Swaps in a minibinder against a Eubacteriales DUF3598 protein

Target, a DUF3598 domain-containing protein from Eubacteriales: MEHTYLFKPGCWRAEGFYHIGAERTAPMTGKVTLVRDEAHWTLTGFLDAAFENEPLHAENTYTISATANPMELAWTAENPTLGKLEGAFVVLPSIITSSYTAPDGVHSGSEMLMQISETEYKMQGVLNEHGDPVCWWEGRLTYEPTC

Starting binder, 83 residues: MLSAEEVIEITRRMLADQRISSTKIVKFLRKNVKGFSDEDLEEIRKALEGNERFQRVVQIHGTGQPLTEERFSKFLRRLRDER

Predicted starting complex, target first:
């Protein structure tokens, strides 16, 4: 089964949970839109975590490009908290992983997406500080034909 | 119980030490702002709002968005008011 996330233009709905430390957990929703044509390969999205009194909202746009390695895609992003990020997606059978180290030398992140079907992935991600998790999220991505 | 001035001073020292995690800084604040008035929290906000590291701490442990006066104030009130 070939991968669809990152490759098939369209939208994905994210649903799951967002965790800050051991004490705070909230329902998470989000949306990502893939644009891919001869000139553009971008993934743009947001997530909302419904923390009481202080909802969390994050937005990112990833610019994706092919590399000489067919199992690897390079990406860049602007992160309002962490600055300019550069990383790679590693595309394996059934799994896509991503990782980066932030320019501050303190924060690093990773995410894993496991393909369930052509329209569904399970995902988990973590933000680390000095190699220790500070927040993490889990959920699923579901393809939505209508953005 | 620490005064607002003491909380500010200790937080500044923790912020200056990059080996101290943001989680530890937030835990310190949560423990030590219980019972503070809104005026005490405003004093803390004014003292720390310009610190770039603290801005990232509030973003990561708060809304994920650029810091504003309102977001900073809400963050401190949450630490005071949550269990």
């Amino acid at each position: 089964m070939e991968h669809t996330y990152l490759f098939k233009p369209g939208c994905w709905r994210a649903e799951g949970f967002y965790h800050i430390g051991a004490e705070r957990t909230a329902p998470m929703t989000g949306k990502v839109t893939l644009v891919r044509d001869e000139a553009h390969w971008t993934l743009t999205g947001f997530l909302d975590a419904a923390f009481e009194n202080e909802p969390l909202h994050a937005e990112n746009t990833y610019t994706i490009s092919a590399t000489a390695n067919p199992m690897e895609l390079a990406w860049t992003a602007e992160n309002p908290t962490l600055g300019k990020l550069e990383g790679a997606f590693v595309v394996l059978p059934s799994i896509i992983t991503s990782s980066y180290t932030a320019p501050d030398g303190v924060h690093s992140g990773s995410e894993m997406l496991m393909q369930i079907s052509e329209t569904e992935y399970k995902m988990q991600g973590v933000l680390n500080e000095h190699g220790d998790p500070v927040c993490w999220w889990e959920g699923r991505l579901t393809y939505e034909p209508t953005c | 119980m620490l005064s607002a001035e003491e909380v500010i001073e200790i937080t500044r020292r923790m912020l200056a030490d990059q080996r101290i995690s943001s989680t530890k800084i937030v835990k310190f604040l949560r423990k030590n702002v219980k019972g503070f008035s809104d005026e005490d929290l405003e004093e803390i906000r004014k003292a720390l709002e310009g610190n770039e590291r603290f801005q990232r701490v509030v973003q990561i442990h708060g809304t994920g968005q650029p810091l504003t006066e309102e977001r900073f104030s809400k963050f401190l009130r949450r630490l005071r008011d949550e269990r």

The site spans several target strands and neighbouring loops. Binder Ile60, in helix 4, sits against target Thr81, His107, Leu127 and Val134. The backbone of binder Thr63, in the following loop, hydrogen-bonds to that of target His57. Binder Ser22, in helix 2, hydrogen-bonds to target Glu129, and binder Arg78, in helix 5, pairs with target Glu54. All structures and effects here are computed, with predicted complexes judged at the interface and nothing measured. The starting binder is the first incumbent, the design on which each candidate is built and against which it is compared.

The first candidate is M1P, at the binder's N-terminus, where Met1 has no lasting contact with the target. This mutant should bind far less avidly than the incumbent. The prediction no longer places the binder with confidence. The contacts do not explain so large an effect from a free terminal residue, and the swap is dropped.

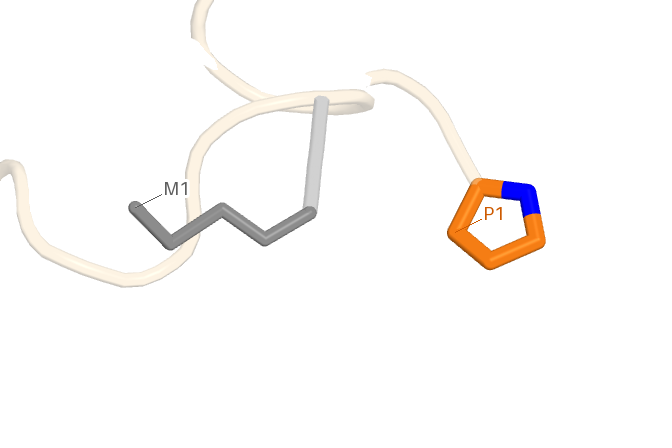
M1P laid onto the earlier design's pose, with no target residue near enough to draw; in close-ups the old side chain is gray, the new one orange and target residues blue. Throughout, dashed lines are the polar contacts of just the one model drawn; a bond that most other predictions lack is treated as absent in the text.

Next come S21K, H61F and T63L together. Binder Ser21 grazes target Glu129, His61 in helix 4 makes a backbone hydrogen bond with target Arg24, and Thr63 lies against target Glu54 while pairing with the target's His57 backbone. Scored against the incumbent, the variant's predicted binding is much worse. No reliable complex emerges. Larger hydrophobic side chains at 61 and 63 may disturb the close approach that backbone bonds need, though the three swaps cannot be separated.

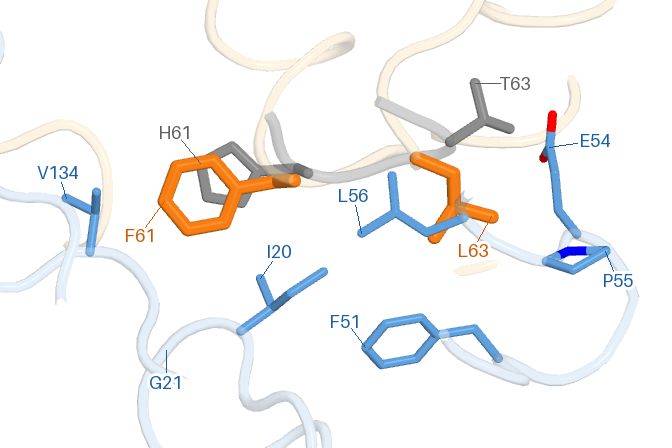
T63L and H61F, with target Ile20, Gly21, Phe51, Glu54, Pro55, Leu56 and Val134.

F75Y adds a hydroxyl to binder Phe75, a helix 5 residue that only brushes target Glu54. As a variant of the incumbent, it is predicted to be a far weaker binder. Its position on the target becomes uncertain. The hydroxyl might upset local packing, but such a slight contact offers little explanation.

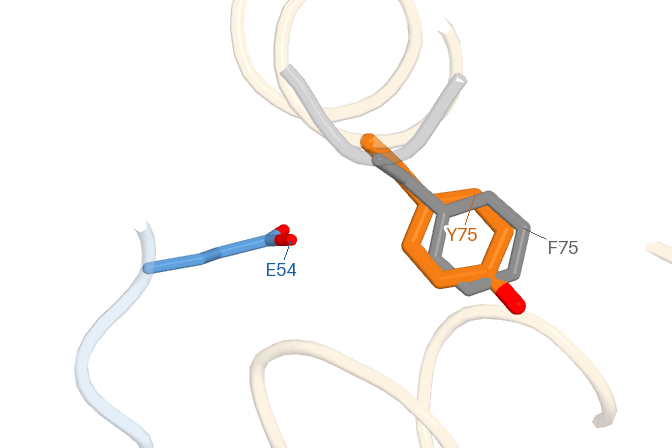
F75Y beside target Glu54.

The next candidate combines Q18A, R56H and R78M. Binder Gln18, in a loop, has a backbone hydrogen bond with target His130, and Arg56 in helix 4 skims target Thr81 and Asp104. Binder Arg78 forms a salt bridge with target Glu54 and also rests on the like-charged target Arg24. Modelled affinity following these swaps turns out much lower. The complex is too uncertain to read contacts from. Methionine can neither pair with Glu54 nor donate a hydrogen bond to it, which may contribute alongside the other changes.

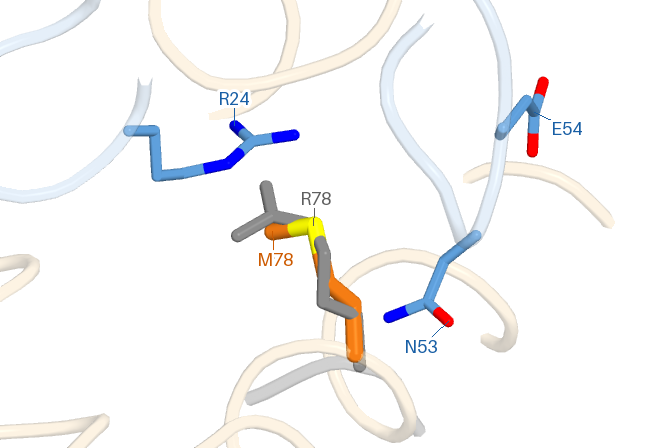
R78M with target Arg24, Asn53 and Glu54.

R30K, F75L and E82W alter three marginal contacts: binder Arg30 in helix 2 with target Glu23, Phe75 with target Glu54, and Glu82 in the tail with target Arg24. Should the binder carry these swaps, its affinity is expected to fall steeply. No dependable binding mode is found. Tryptophan removes a negative charge near target Arg24 and leucine could alter helix 5 packing, but neither is tested alone.

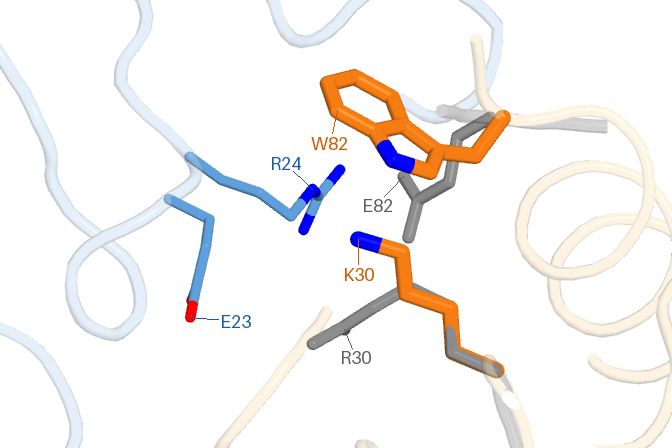
R30K and E82W laid onto the earlier design's pose, with target Glu23 and Arg24.

R71E, F75M and E82K follow. Binder Arg71 in helix 5 has no regular partner on the target, while Phe75 and Glu82 lightly touch target Glu54 and Arg24, respectively. Once these swaps are introduced, the binder becomes much weaker in the model. Its placement is unresolved. The charge reversals put an acid on the helix facing target Glu54 and a base near target Arg24, so repulsion is one possible cause.

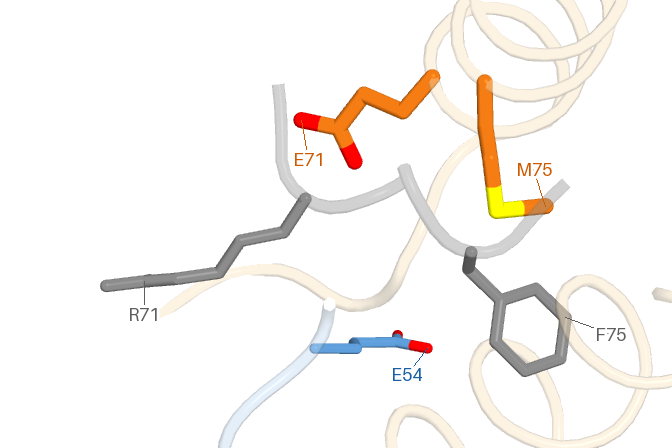
F75M and R71E laid onto the earlier design's pose, with target Glu54.

R30K now appears with E82Q, two conservative swaps where the binder just reaches target Glu23 and Arg24, respectively. The mutant should bind far less avidly than the incumbent. The prediction settles on no trustworthy arrangement. Arginine's reach at 30 or the negative charge at 82 may matter, although the faint original contacts hardly account for the loss.

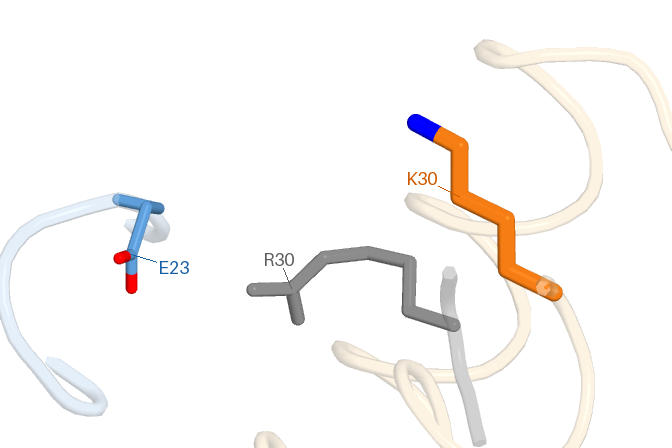
R30K laid onto the earlier design's pose, with target Glu23.

F75Y is paired with R78S, changing both the binder's light Phe75 contact and its Arg78 salt bridge with target Glu54. Against the incumbent, this variant's computed binding is judged about equivalent. Tyr75 now presses on Glu54, and Ser78 hydrogen-bonds to it. Binder Arg53 gains a salt bridge with target Glu129 and binder Pro66 meets target Pro80, but binder Ile60 loses target Val134 and binder Arg30 nears the like-charged target Arg24. Since F75Y alone fares so poorly, serine seems to compensate, perhaps by making room while keeping a polar link to Glu54. The incumbent stays.

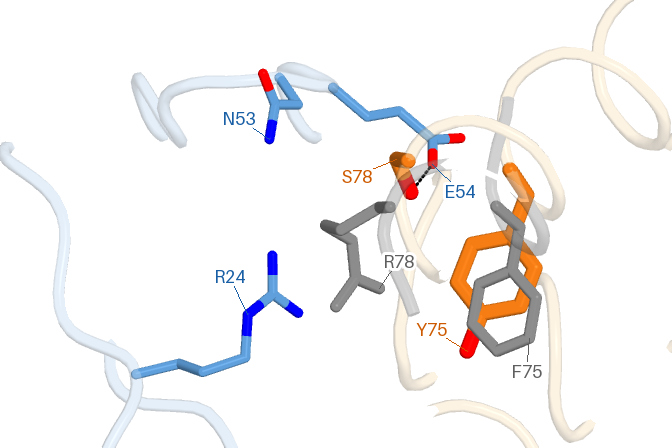
R78S and F75Y with target Arg24, Asn53 and Glu54.

E43K reverses a charge in binder helix 3, where Glu43 makes no sustained contact with the target. As a variant of the incumbent, it is a stronger binder by prediction. Lys43 makes no such contact either, so direct interactions do not explain the gain. The target is acidic overall, and a more positive binder may suit it at long range. This candidate becomes the incumbent.

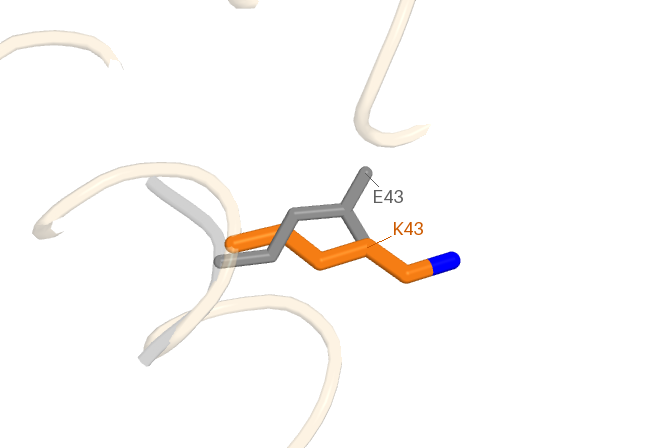
E43K, with no target residue near enough to draw.

S22K, K74I and R78N are tried next. Binder Ser22 holds target Glu129 through backbone and side-chain hydrogen bonds, Lys74 in helix 5 grazes target Asn53 and Glu54, and Arg78 lies on target Arg24 and bridges to Glu54. Predicted affinity following these swaps turns out far lower. The binder has no well-defined place on the target. Lysine complements Glu129 in charge but is probably too long to reproduce serine's bonding, and both positive charges near Glu54 vanish at once. The blame cannot be apportioned.

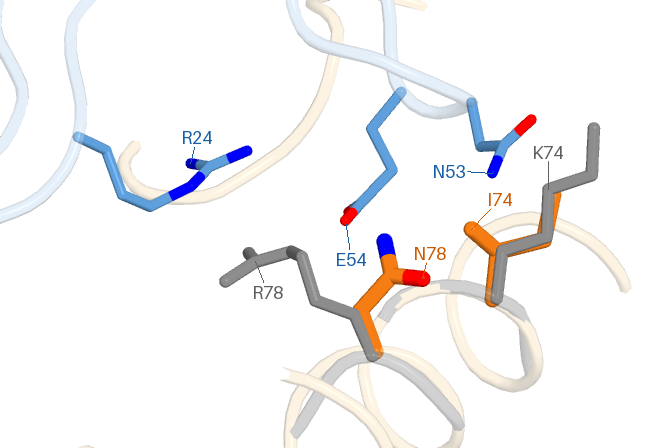
R78N and K74I laid onto the earlier design's pose, with target Arg24, Asn53 and Glu54.

R56Y and F75V replace binder Arg56, which brushes target Thr81, and Phe75, which brushes target Glu54. Should the binder carry both, its modelled affinity will drop sharply. No credible complex results. Tyrosine removes a positive charge near target Asp104, and valine is small and poorly suited to helices, so either could be responsible.

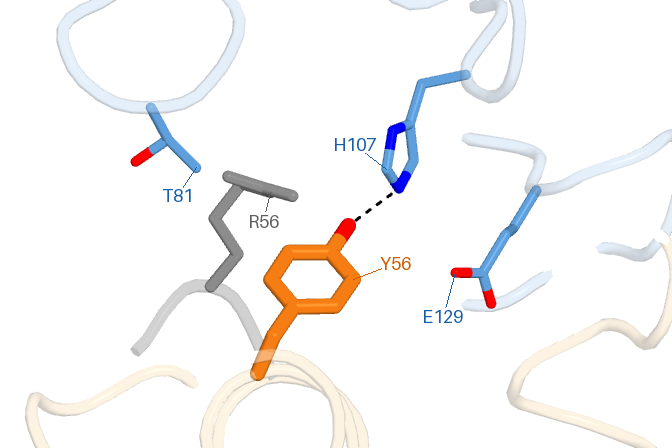
R56Y with target Thr81, His107 and Glu129.

Q59S and K74D change binder Gln59 in helix 4, which leans on target Thr81, and Lys74, at the fringe of target Asn53 and Glu54. Once they are introduced, the binder is expected to be neither appreciably tighter nor weaker. Ser59 stays against Thr81 and adds a hydrogen bond, while Asp74 loses touch with the target. Binder Arg30 forms a salt bridge with target Glu23, and binder Arg56 settles on Thr81 and pairs with target Asp104. These gains may offset an unfavorable acid near Glu54. Neither swap is kept.

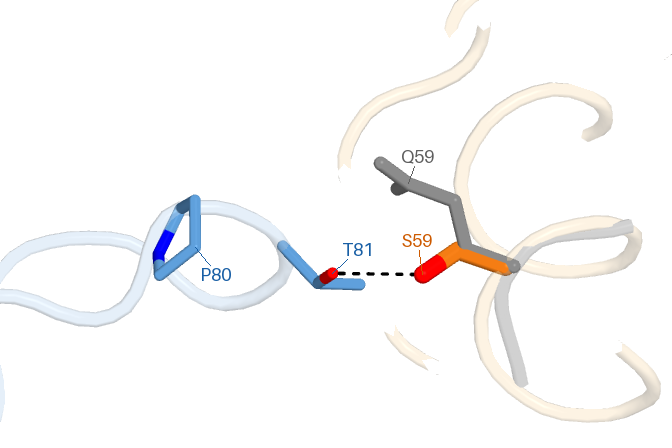
Q59S with target Pro80 and Thr81.

Q18P, G64M and E69P come together. Binder Gln18 has its backbone bond with target His130, Gly64 in the loop after helix 4 skims target Leu56, His57 and Thr81, and Glu69 in helix 5 has no stable target contact. The mutant should bind more avidly than the incumbent. Met64 lies against Leu56, and binder Gln65 gains a hydrogen bond to the backbone of target Pro55. Pro18 retains the His130 bond, while Pro69 stays clear of the target. The added hydrophobic contact is a plausible cause, though the prolines may also help by stiffening the binder. All three swaps enter the incumbent.

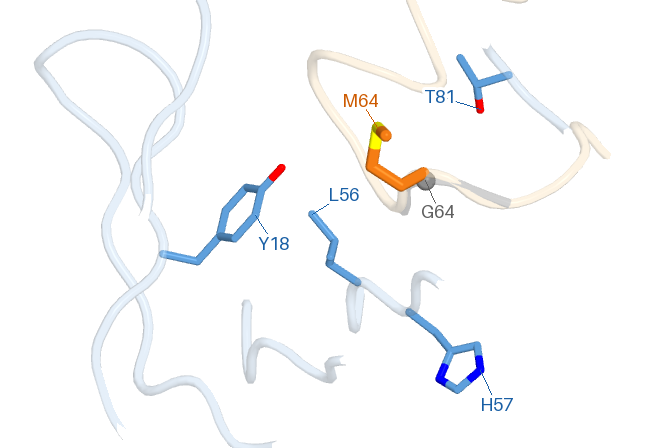
G64M with target Tyr18, Leu56, His57 and Thr81.

M1P is tried on this background with V57I, in helix 4. Neither binder Met1 nor Val57 has a persistent target contact. Scored against the incumbent, the variant's predicted binding is better. The new residues also stay off the target. Binder Arg53 gains a salt bridge with target Glu129, while binder Pro18 loses its bond to target His130 and binder Ile60 loses target Val134. Isoleucine may subtly reposition helix 4, but that is conjecture. Given its poor showing alone, the effect of M1P appears to depend on context. Both swaps are carried forward.

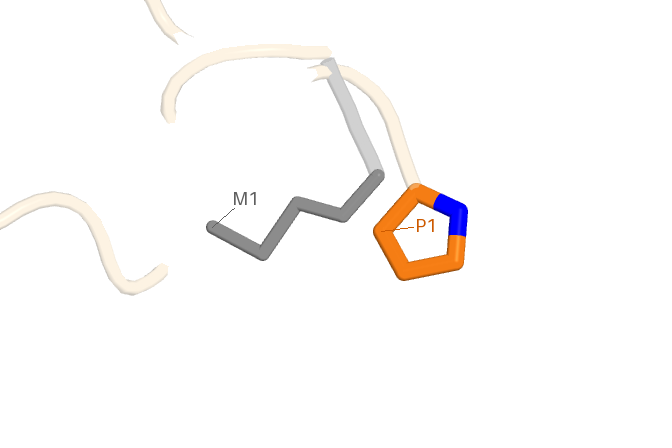
M1P, with no target residue near enough to draw.

Q65F and E82P replace binder Gln65, which rests on target His57 and hydrogen-bonds to the target's Pro55 backbone, and Glu82, which just reaches target Arg24. As a variant of the incumbent, this is computed to be a much weaker binder. Its docking is no longer reliable. Phenylalanine cannot make glutamine's side-chain hydrogen bonds, and proline removes the acid near Arg24, so both are suspects.

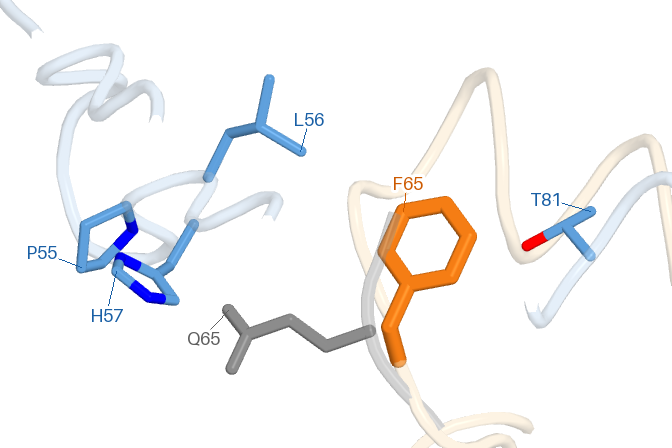
Q65F with target Pro55, Leu56, His57 and Thr81.

R30Y and R56K alter binder Arg30, now in a salt bridge with target Glu23, and Arg56, in glancing contact with target Thr81 and Asp104. Predicted affinity following these swaps turns out essentially unchanged. Tyr30 has no regular target contact, while Lys56 forms a salt bridge with Asp104. One ion pair appears to stand in for another, and the incumbent stays.

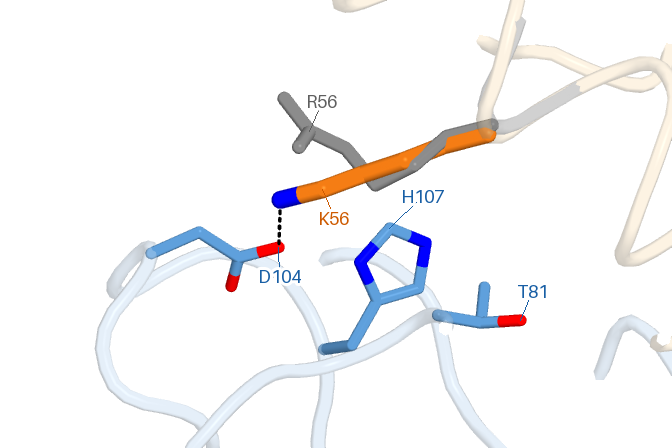
R56K with target Thr81, Asp104 and His107.

The best design overall carries M1P, Q18P, E43K, V57I, G64M and E69P. It has a confidently modelled interface and is predicted to bind far better than the start.

Final binder: PLSAEEVIEITRRMLADPRISSTKIVKFLRKNVKGFSDEDLEKIRKALEGNERFQRIVQIHGTMQPLTPERFSKFLRRLRDER

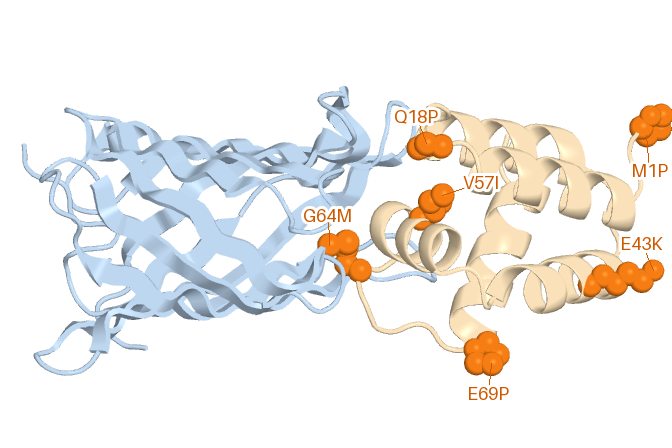
The whole final complex, with the target pale blue, the binder pale orange and side chains that differ from the start as orange spheres.

The predictions favor an interface centred on binder helix 4 and the loop after it. Hydrophobic side chains fit at binder Ile60, against target Thr81, His107 and Leu127, and at Met64, against target Leu56. Around them, binder His61 touches target Ile20 and bonds with target Arg24, Thr63 pairs with the target's His57 backbone, and Gln65 bonds to the target's Pro55 backbone. Keeping these three polar is the safer choice. Binder position 59 accepts glutamine or serine against target Thr81.

At the acidic rim, the models favor hydrogen-bond donors and positive charges: binder Ser22 and Arg53 for target Glu129, binder Arg78 for target Glu54, and either binder Arg30 for target Glu23 or Lys56 for target Asp104. Lysine is also preferred at binder position 43, away from the interface. Serine can serve at 78 alongside Tyr75, but every other candidate altering binder Phe75 fares badly, as does every one altering binder Glu82. Those swaps are best avoided, along with bulky replacements at binder positions 22, 61, 63 and 65, although most of this evidence comes from combined swaps.